Client: The target is a four helix bundle protein from Flavobacteriia, and the binder is a nanobody. Residues are numbered sequentially along each chain, not by an antibody scheme.
Target sequence: MAKIENFEDLEVWKSARILTKKVYLDFNVNKDYGFKDQIQRCSVSVMNNIAEGFCRNGDKEFHQYLKVAKASCGELKSMYYLAEDIQYINVDTAIERRLEANNLMNGIGKFMQYLRNSNKK
Starting nanobody sequence: QVQLQESGGGLVQAGGSLRLSCAASGITISTNVLAWYRQTPGKQRERIAIITTDGRTYYVDSVKGRFTISRDDAKNTMYLQMNSLIPEDTAVYYCNLRELRGVITEHFWGRGTQVTVSS

Predicted structure:
């Protein structure tokens, strides 16, 4: 991996940014403000934990923040089942968002593994 | 290059059955979401069935209980079994593959196959 100087250059952060925008747009006209607030905060948690973890000194702290970001992807995936069940979103979009959240979760996991391996080699 | 080829369409009497096939080349279906759509003239293309990578299926109410989507990953082929056909099922049927790259989903489409149900 080329030396990354800014969190904006991390592929996992770029993906989190894209997904967060999709989550906001999926519910921008929804009037269930409790649900909307919860799912949107969850998506922002992915973005911000990646950025905040990057800005900390030390791989141990970065890994801790990345674990939270990864878990937030799981929470997001979970909430798209509920959104589908109560018909806040159509089935097609719900399936796509769950797959996107899952793929980002796995990408964060691979990035964490890469960081561990780079420190041991 | 990705290609999807539908087959099995045609003319059938009401109450009859058809099995549509969608053969994929240039891409493996096993890791992708697959769907069947249909379109009548002057209307938007409607998604009627989805099958996920883990085998979960979803149907619109108008076909539920009559149509079955399935996949054969070894043959790289998806199917739609259509039973108890009615004239309202007359449409062009399209297969659809959804490839996930990062958090971007790309859709691939077949050329369509005509199904005509006579009363």
């Amino acid at each position: 991996m080329a030396k990354i100087e800014n969190f904006e250059d991390l592929e996992v952060w770029k993906s989190a940014r894209i997904l967060t925008k999709k989550v906001y747009l999926d519910f921008n006209v929804n009037k269930d403000y409790g649900f909307k607030d919860q799912i949107q905060r969850c998506s922002v948690s992915v973005m911000n934990n990646i950025a905040e973890g990057f800005c900390r000194n030390g791989d141990k702290e970065f890994h801790q923040y990345l674990k939270v970001a990864k878990a937030s992807c799981g929470e997001l995936k979970s909430m798209y089942y509920l959104a589908e069940d109560i018909q806040y979103i159509n089935v097609d979009t719900a399936i796509e968002r769950r797959l996107e959240a899952n793929n980002l979760m796995n990408g964060i996991g691979k990035f964490m593994q890469y960081l561990r391996n780079s420190n041991k080699k | 290059q990705v290609q999807l080829q539908e087959s099995g369409g045609g003319l059938v009497q009401a109450g009859g059955s058809l099995r549509l096939s969608c053969a994929a080349s240039g891409i493996t279906i096993s890791t992708n979401v697959l769907a069947w759509y249909r379109q009548t003239p002057g209307k938007q293309r409607e998604r009627i069935a989805i099958i996920t990578t883990d085998g979960r299926t979803y149907y619109v109410d108008s076909v539920k209980g009559r149509f079955t989507i399935s996949r054969d990953d070894a043959k790289n082929t998806m199917y739609l079994q259509m039973n108890s056909l009615i004239p309202e099922d007359t449409a062009v049927y399209y297969c659809n593959l959804r490839e996930l790259r990062g958090v971007i989903t790309e859709h691939f489409w077949g050329r369509g196959t005509q199904v005509t149900v006579s009363s």
Structures and binding changes alike are computed, by a model that scores predicted interfaces, and nothing here is measured. The first swap is Y58K, in the binder's CDR2. How does it fare?

Consultant: Y58K ranks worse than the starting design, which stays the best design so far. In the starting model, binder Y58 packs against target V91 and I95 and hydrogen-bonds to target R98. K58 keeps V91 and forms a salt bridge with target E84, but loses I95 and R98. The swap trades some contacts for another, and the contacts alone don't show why the trade comes out behind.

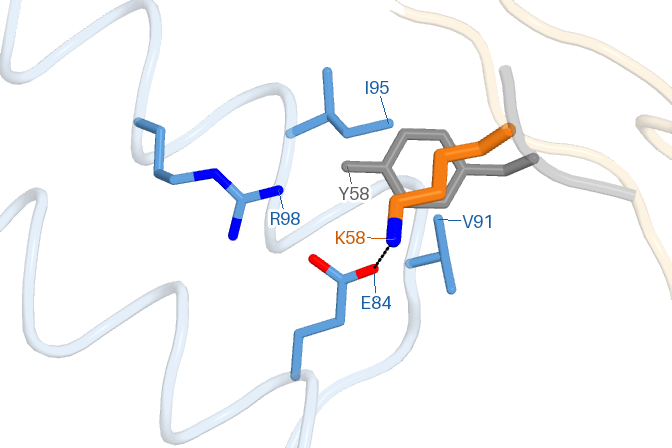
Close-up of Y58K, with the old side chain in gray, the new one in orange and target residues E84, V91, I95 and R98 in blue. The close-ups each come from a single predicted structure, whose polar contacts are dashed; the text follows the consensus of the predictions, so the two can differ.

Client: Staying in CDR2, what about R56N, which replaces a long, charged side chain with a short, polar one?

Consultant: It is predicted to be badly damaging, and the starting design stays in front. Binder R56 hydrogen-bonds to target Y81 and packs against its ring, although it also sits close to target R98, which carries the same charge. With N56 the model no longer settles on a reliable placement for the binder, so there are no new contacts to read. Asparagine is probably too short to replace arginine's reach to Y81.

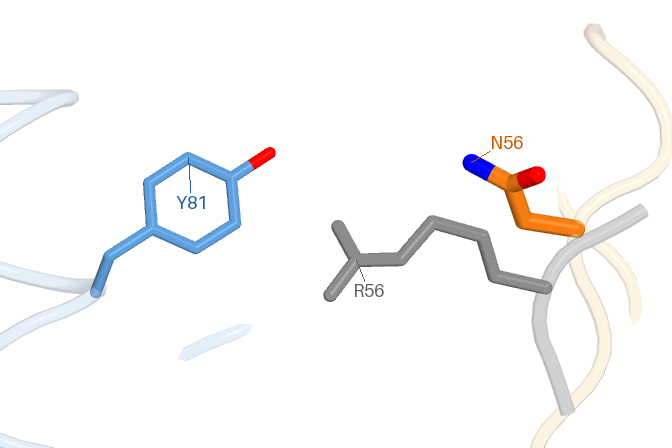
Close-up of R56N, with target residue Y81.

Client: Back to position 58, this time with a negative charge: Y58D. Does the design gain or lose?

Consultant: Neither, really: predicted affinity is about the same, so the swap is tolerated but not carried forward. D58 still touches target V91, while the tyrosine's contacts with target I95 and R98 disappear. K58 loses those same two contacts and ranks worse, so their loss can't by itself account for the lysine result. Why aspartate holds level is not clear from the contacts.

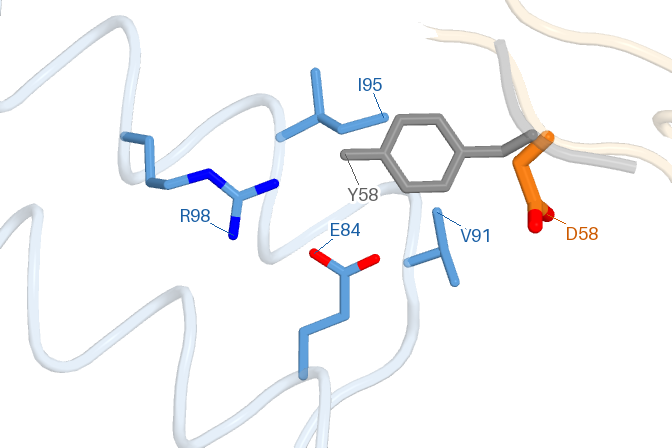
Close-up of Y58D, with target residues E84, V91, I95 and R98.

Client: Next is I104R, in CDR3. A greasy side chain becomes a long, positively charged one. What happens?

Consultant: I104R ranks far worse, and the starting design remains the best. I104 makes only slight contact with target I18 and K22, so it looks like a position with little to lose. Yet with R104 the model finds no dependable way to dock the binder. A likely reason is charge: arginine would bring a positive group towards the positive K22 and the nonpolar I18.

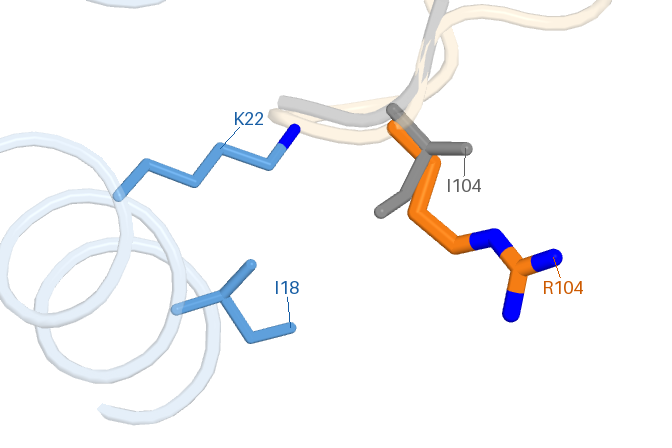
Close-up of I104R, with target residues I18 and K22.

Client: R56 again, but now R56V, which swaps the charge for a small hydrophobic side chain. Is that any different from asparagine?

Consultant: No, it is also predicted to bind far worse, and the best design so far is unchanged. The arginine's hydrogen bond and packing on target Y81 are again at stake, and V56 gives no trustworthy pose. Valine and asparagine differ in polarity, but both are short and uncharged, which may be what counts here. Removing the like charge near target R98 brings no visible benefit in either case.

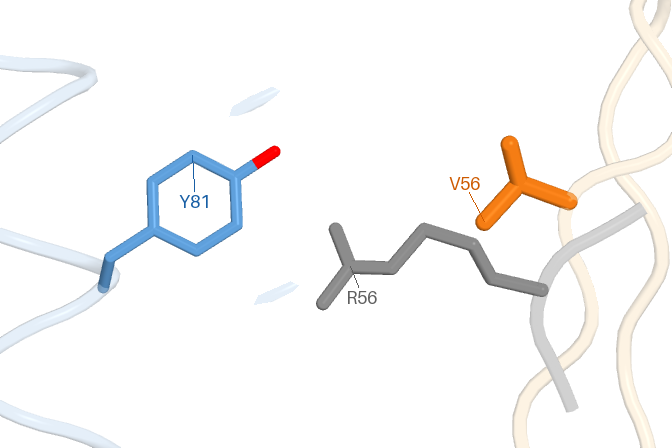
Close-up of R56V, with target residue Y81.

Client: If aspartate is an option at 58, what about its longer relative, in Y58E?

Consultant: This one is predicted to destabilize the complex strongly, so Y58 stays. The tyrosine's contacts with target V91, I95 and R98 have no modelled replacement, because the E58 design has no pose worth trusting. Aspartate and glutamate carry the same charge and differ by one carbon in length, yet they rank very differently. Charge alone therefore can't explain this position, and the contacts don't supply the missing reason.

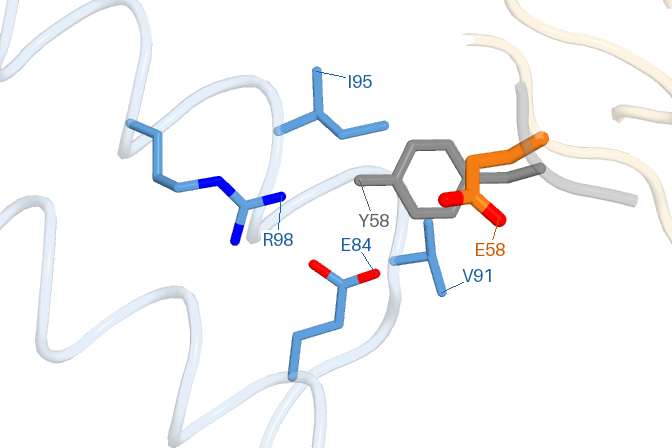
Close-up of Y58E, with target residues E84, V91, I95 and R98.

Client: Now V103R, in CDR3: a compact hydrophobic side chain becomes a long, charged one. What does the model say?

Consultant: V103R ranks far worse, and the starting design is kept. Binder V103 packs against target S15, I18 and E100, while its backbone hydrogen-bonds to target K22. The arginine version has no convincing pose. The inference is that a bulky, charged side chain suits this partly greasy spot poorly, even with E100 nearby as a possible partner.

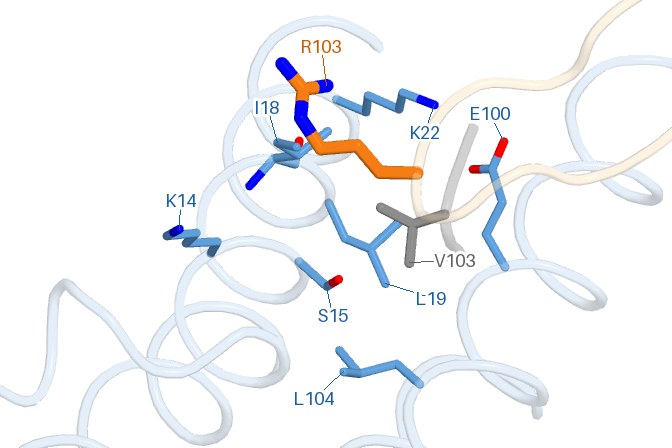
V103R laid onto the earlier design's pose, with target residues K14, S15, I18, L19, K22, E100 and L104.

Client: R98K, also in CDR3, keeps the positive charge and changes the group that carries it. Is that enough?

Consultant: Not according to the prediction: R98K ranks worse, and R98 is retained. Binder R98 forms salt bridges with two target acids, D92 and E96. With K98, the model can't place the binder with any confidence. Lysine has the right charge but a smaller charged group than arginine, which may make it a poorer match for two acids at once.

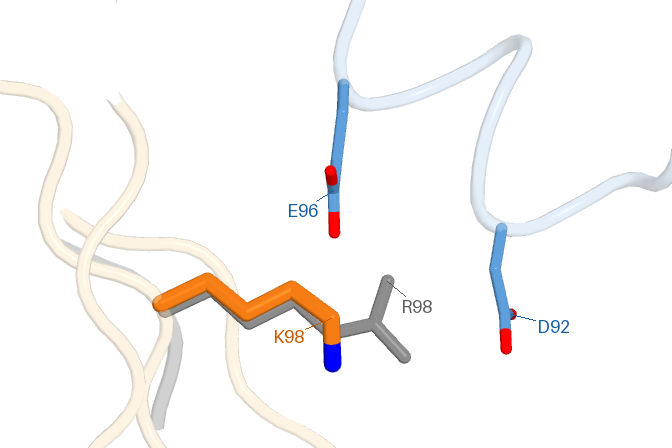
Close-up of R98K, with target residues D92 and E96.

Client: T105I, in CDR3, gives up a hydroxyl for a larger, purely hydrophobic side chain. How does that land?

Consultant: Predicted affinity is higher, so T105I is carried forward and the best design so far now has I105. The threonine packed against target E96 and hydrogen-bonded to target E100. The isoleucine loses that hydrogen bond but packs against both E96 and E100. The extra hydrophobic bulk probably makes up for the lost polar contact, since it can also lie against the carbon-rich parts of the glutamates.

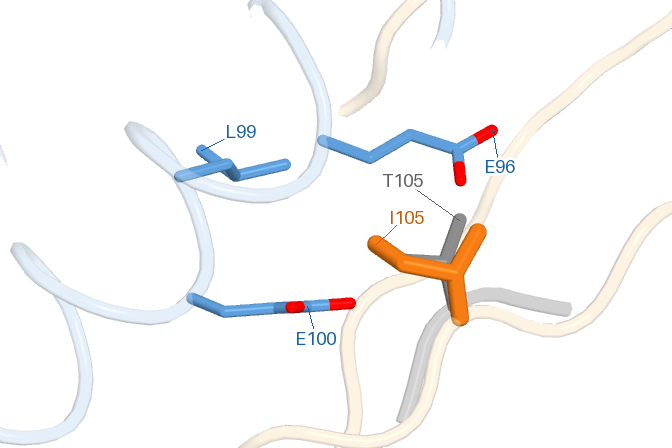
Close-up of T105I, with target residues E96, L99 and E100.

Client: On that new background, R98N removes the positive charge at 98 altogether. What follows?

Consultant: R98N is predicted to be severely damaging, so the I105 design stays the best. Binder R98 holds its salt bridges with target D92 and E96 here, and also packs against D92. N98 leaves the model without a believable pose. Asparagine has no charge to offer the two acids, and it ranks far worse where lysine, which keeps the charge, ranks worse. That fits a need for positive charge, though the two swaps were tried on different backgrounds.

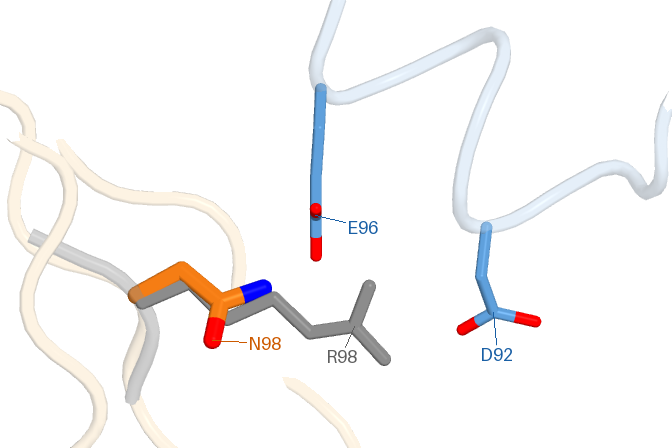
R98N laid onto the earlier design's pose, with target residues D92 and E96.

Client: V103K puts the other long, positively charged side chain at 103. Does it do better than the valine?

Consultant: No, V103K ranks worse than the I105 design, which is kept. This time there is a pose to read. K103 forms a salt bridge with target E11 and packs against target K14, S15 and I18. It loses the valine's contact with E100 and the backbone hydrogen bond to K22, and binder G102 loses its own backbone hydrogen bond to target N103. The new salt bridge apparently doesn't pay for those losses, and the lysine also lies against K14, a like charge.

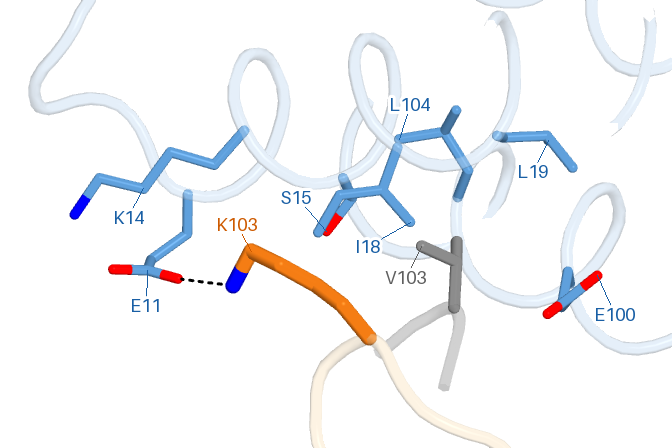
Close-up of V103K, with target residues E11, K14, S15, I18, L19, E100 and L104.

Client: I50Y, in CDR2, exchanges an aliphatic side chain for a large aromatic one. Better or worse?

Consultant: Far worse, by the model's ranking, and I50 stays. The isoleucine packs against target I95, one aliphatic side chain against another. Y50 leads to no pose that can be relied on. Size is the likeliest problem, because the ring needs more room than isoleucine does, but without a pose that remains a guess.

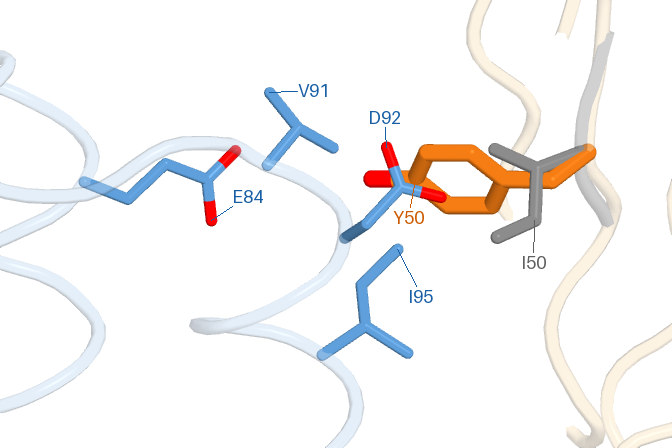
I50Y laid onto the earlier design's pose, with target residues E84, V91, D92 and I95.

Client: Position 105 now holds isoleucine. What does going larger still, with I105Y, do?

Consultant: The swap is predicted to bind far worse, so I105 remains in the best design so far. I105 packs against target E96 and E100, and Y105 gives no firm placement to compare with it. The gain from threonine to isoleucine evidently doesn't extend to any larger side chain. A bulky aromatic ring may simply not fit here.

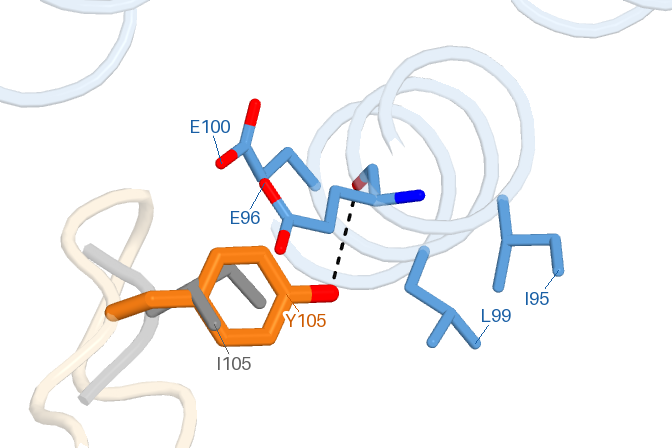
Close-up of I105Y, with target residues I95, E96, L99 and E100.

Client: L100H, in CDR3, swaps a hydrophobic side chain for a polar ring. Does the design tolerate it?

Consultant: It does not: L100H ranks far worse, and L100 is kept. The leucine packs against target L99, E100 and N103. With H100 the predicted complex loses its defined pose. Histidine is more polar than leucine, so it is probably a weaker partner for L99.

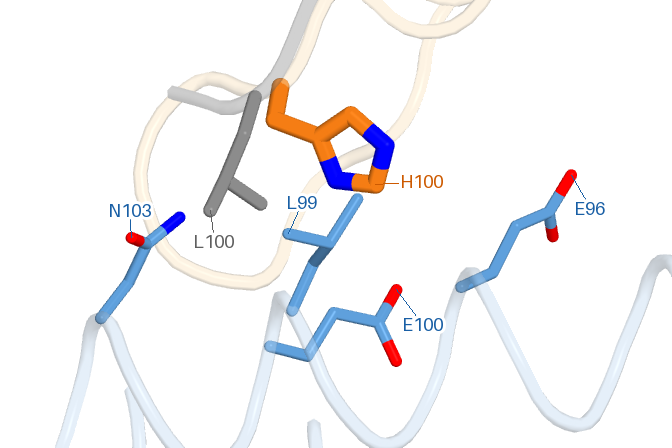
Close-up of L100H, with target residues E96, L99, E100 and N103.

Client: And I50W, which tries the largest aromatic side chain at 50?

Consultant: I50W is predicted to be strongly destabilizing, and the best design so far doesn't change. As with tyrosine, the isoleucine's packing on target I95 gives way to a model with no clear pose. Tryptophan is more hydrophobic than tyrosine and does no better, which points to bulk rather than polarity as the likely difficulty.

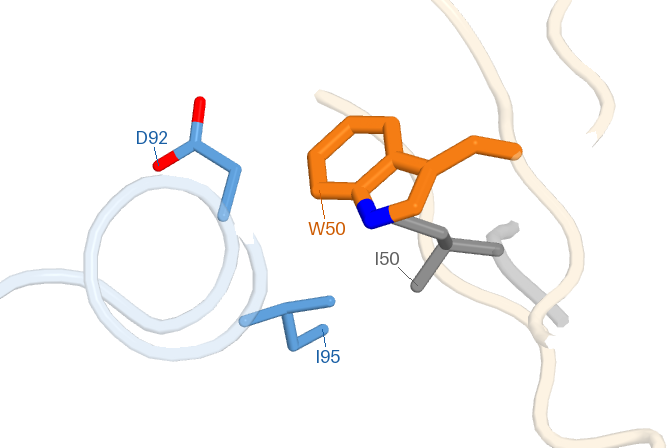
Close-up of I50W, with target residues D92 and I95.

Client: L100V keeps position 100 aliphatic but makes it smaller. Where does that rank?

Consultant: It ranks better, so L100V joins T105I in the best design so far. V100 packs against the same target residues as the leucine did: L99, E100 and N103. The differences lie elsewhere. Binder R56 now hydrogen-bonds to target Y81 and packs on it, and binder Y58 hydrogen-bonds to target E84, while binder R98 loses its packing on D92. The smaller side chain may let its neighbours settle better, but that is an inference.

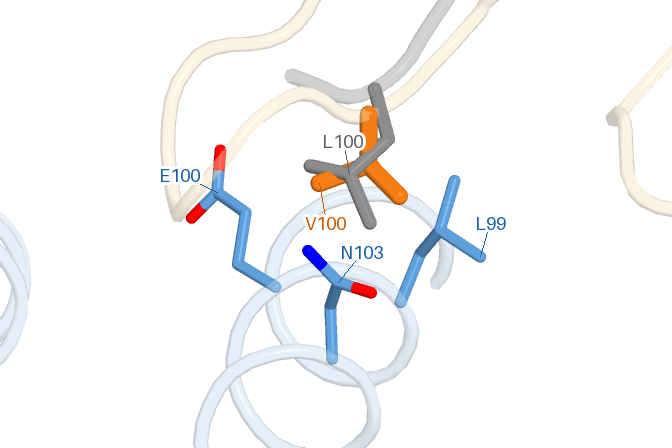
Close-up of L100V, with target residues L99, E100 and N103.

Client: V103K comes round again, now on a background with both I105 and V100. Does the change of setting matter?

Consultant: The swap is still unfavourable, and the predicted loss is now large, so V103 stays. In this background the valine packs against target S15, I18, L19, E100 and L104, and its backbone hydrogen-bonds to K22. K103 has no reliable pose, so even the salt bridge to E11 seen earlier can't be counted on. A charged side chain again seems a poor stand-in for valine among these largely hydrophobic neighbours.

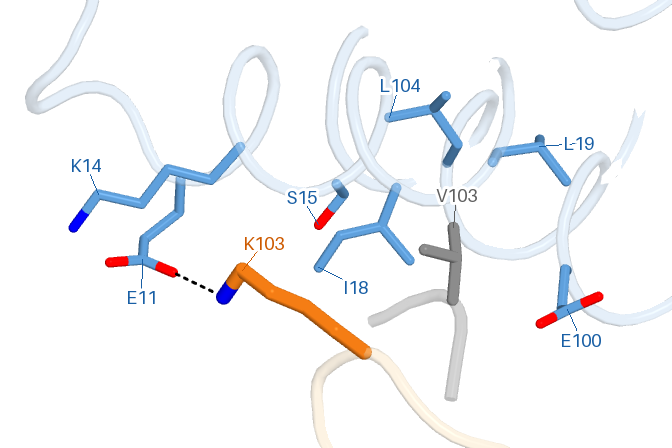
Close-up of V103K on the later background, with target residues E11, K14, S15, I18, L19, E100 and L104.

Client: Which design comes out on top, and what does it say about this target?

Consultant: The best overall is the starting nanobody with T105I/L100V. It is predicted to bind far better than the start, though the modelled interface is only moderately certain.
Final nanobody sequence: QVQLQESGGGLVQAGGSLRLSCAASGITISTNVLAWYRQTPGKQRERIAIITTDGRTYYVDSVKGRFTISRDDAKNTMYLQMNSLIPEDTAVYYCNLREVRGVIIEHFWGRGTQVTVSS

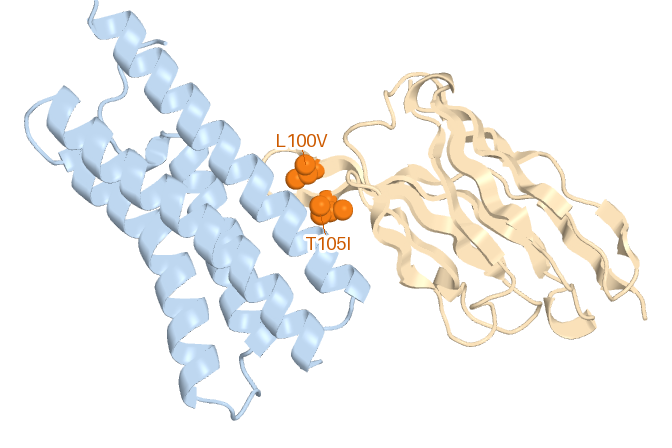
The whole final complex, with the target in pale blue, the binder in pale orange and the side chains that differ from the start as orange spheres.

Client: What, then, does this target want from a binder?

Consultant: The predictions favor a CDR3 that combines one well-placed positive charge with compact aliphatic side chains. At binder position 98, arginine facing target D92 and E96 is preferred. Lysine ranks worse and asparagine far worse.

At 103, valine suits the patch around target S15, I18, L19 and L104, and both arginine and lysine are disfavoured. At 105, isoleucine against target E96, L99 and E100 beats threonine, while tyrosine ranks far worse. At 100, valine beats leucine against target L99, E100 and N103, and histidine is strongly disfavoured. Arginine at 104, near target K22, is also best avoided.

In CDR2, the predictions favor keeping arginine at 56 to reach target Y81, since neither short, uncharged replacement holds up. Isoleucine at 50 suits target I95, and large aromatics there are disfavoured. Position 58 is harder to read: tyrosine and aspartate rank about the same, lysine worse and glutamate far worse, so no simple rule about charge covers it.

Some modelled contacts were never tested by a swap, including binder R47 with target D92 and binder H107 with target E96. They look useful, but their importance is unknown. Many of the poor results also come without a dependable pose, so the reasons offered for them are less secure than the rankings, which are themselves predictions.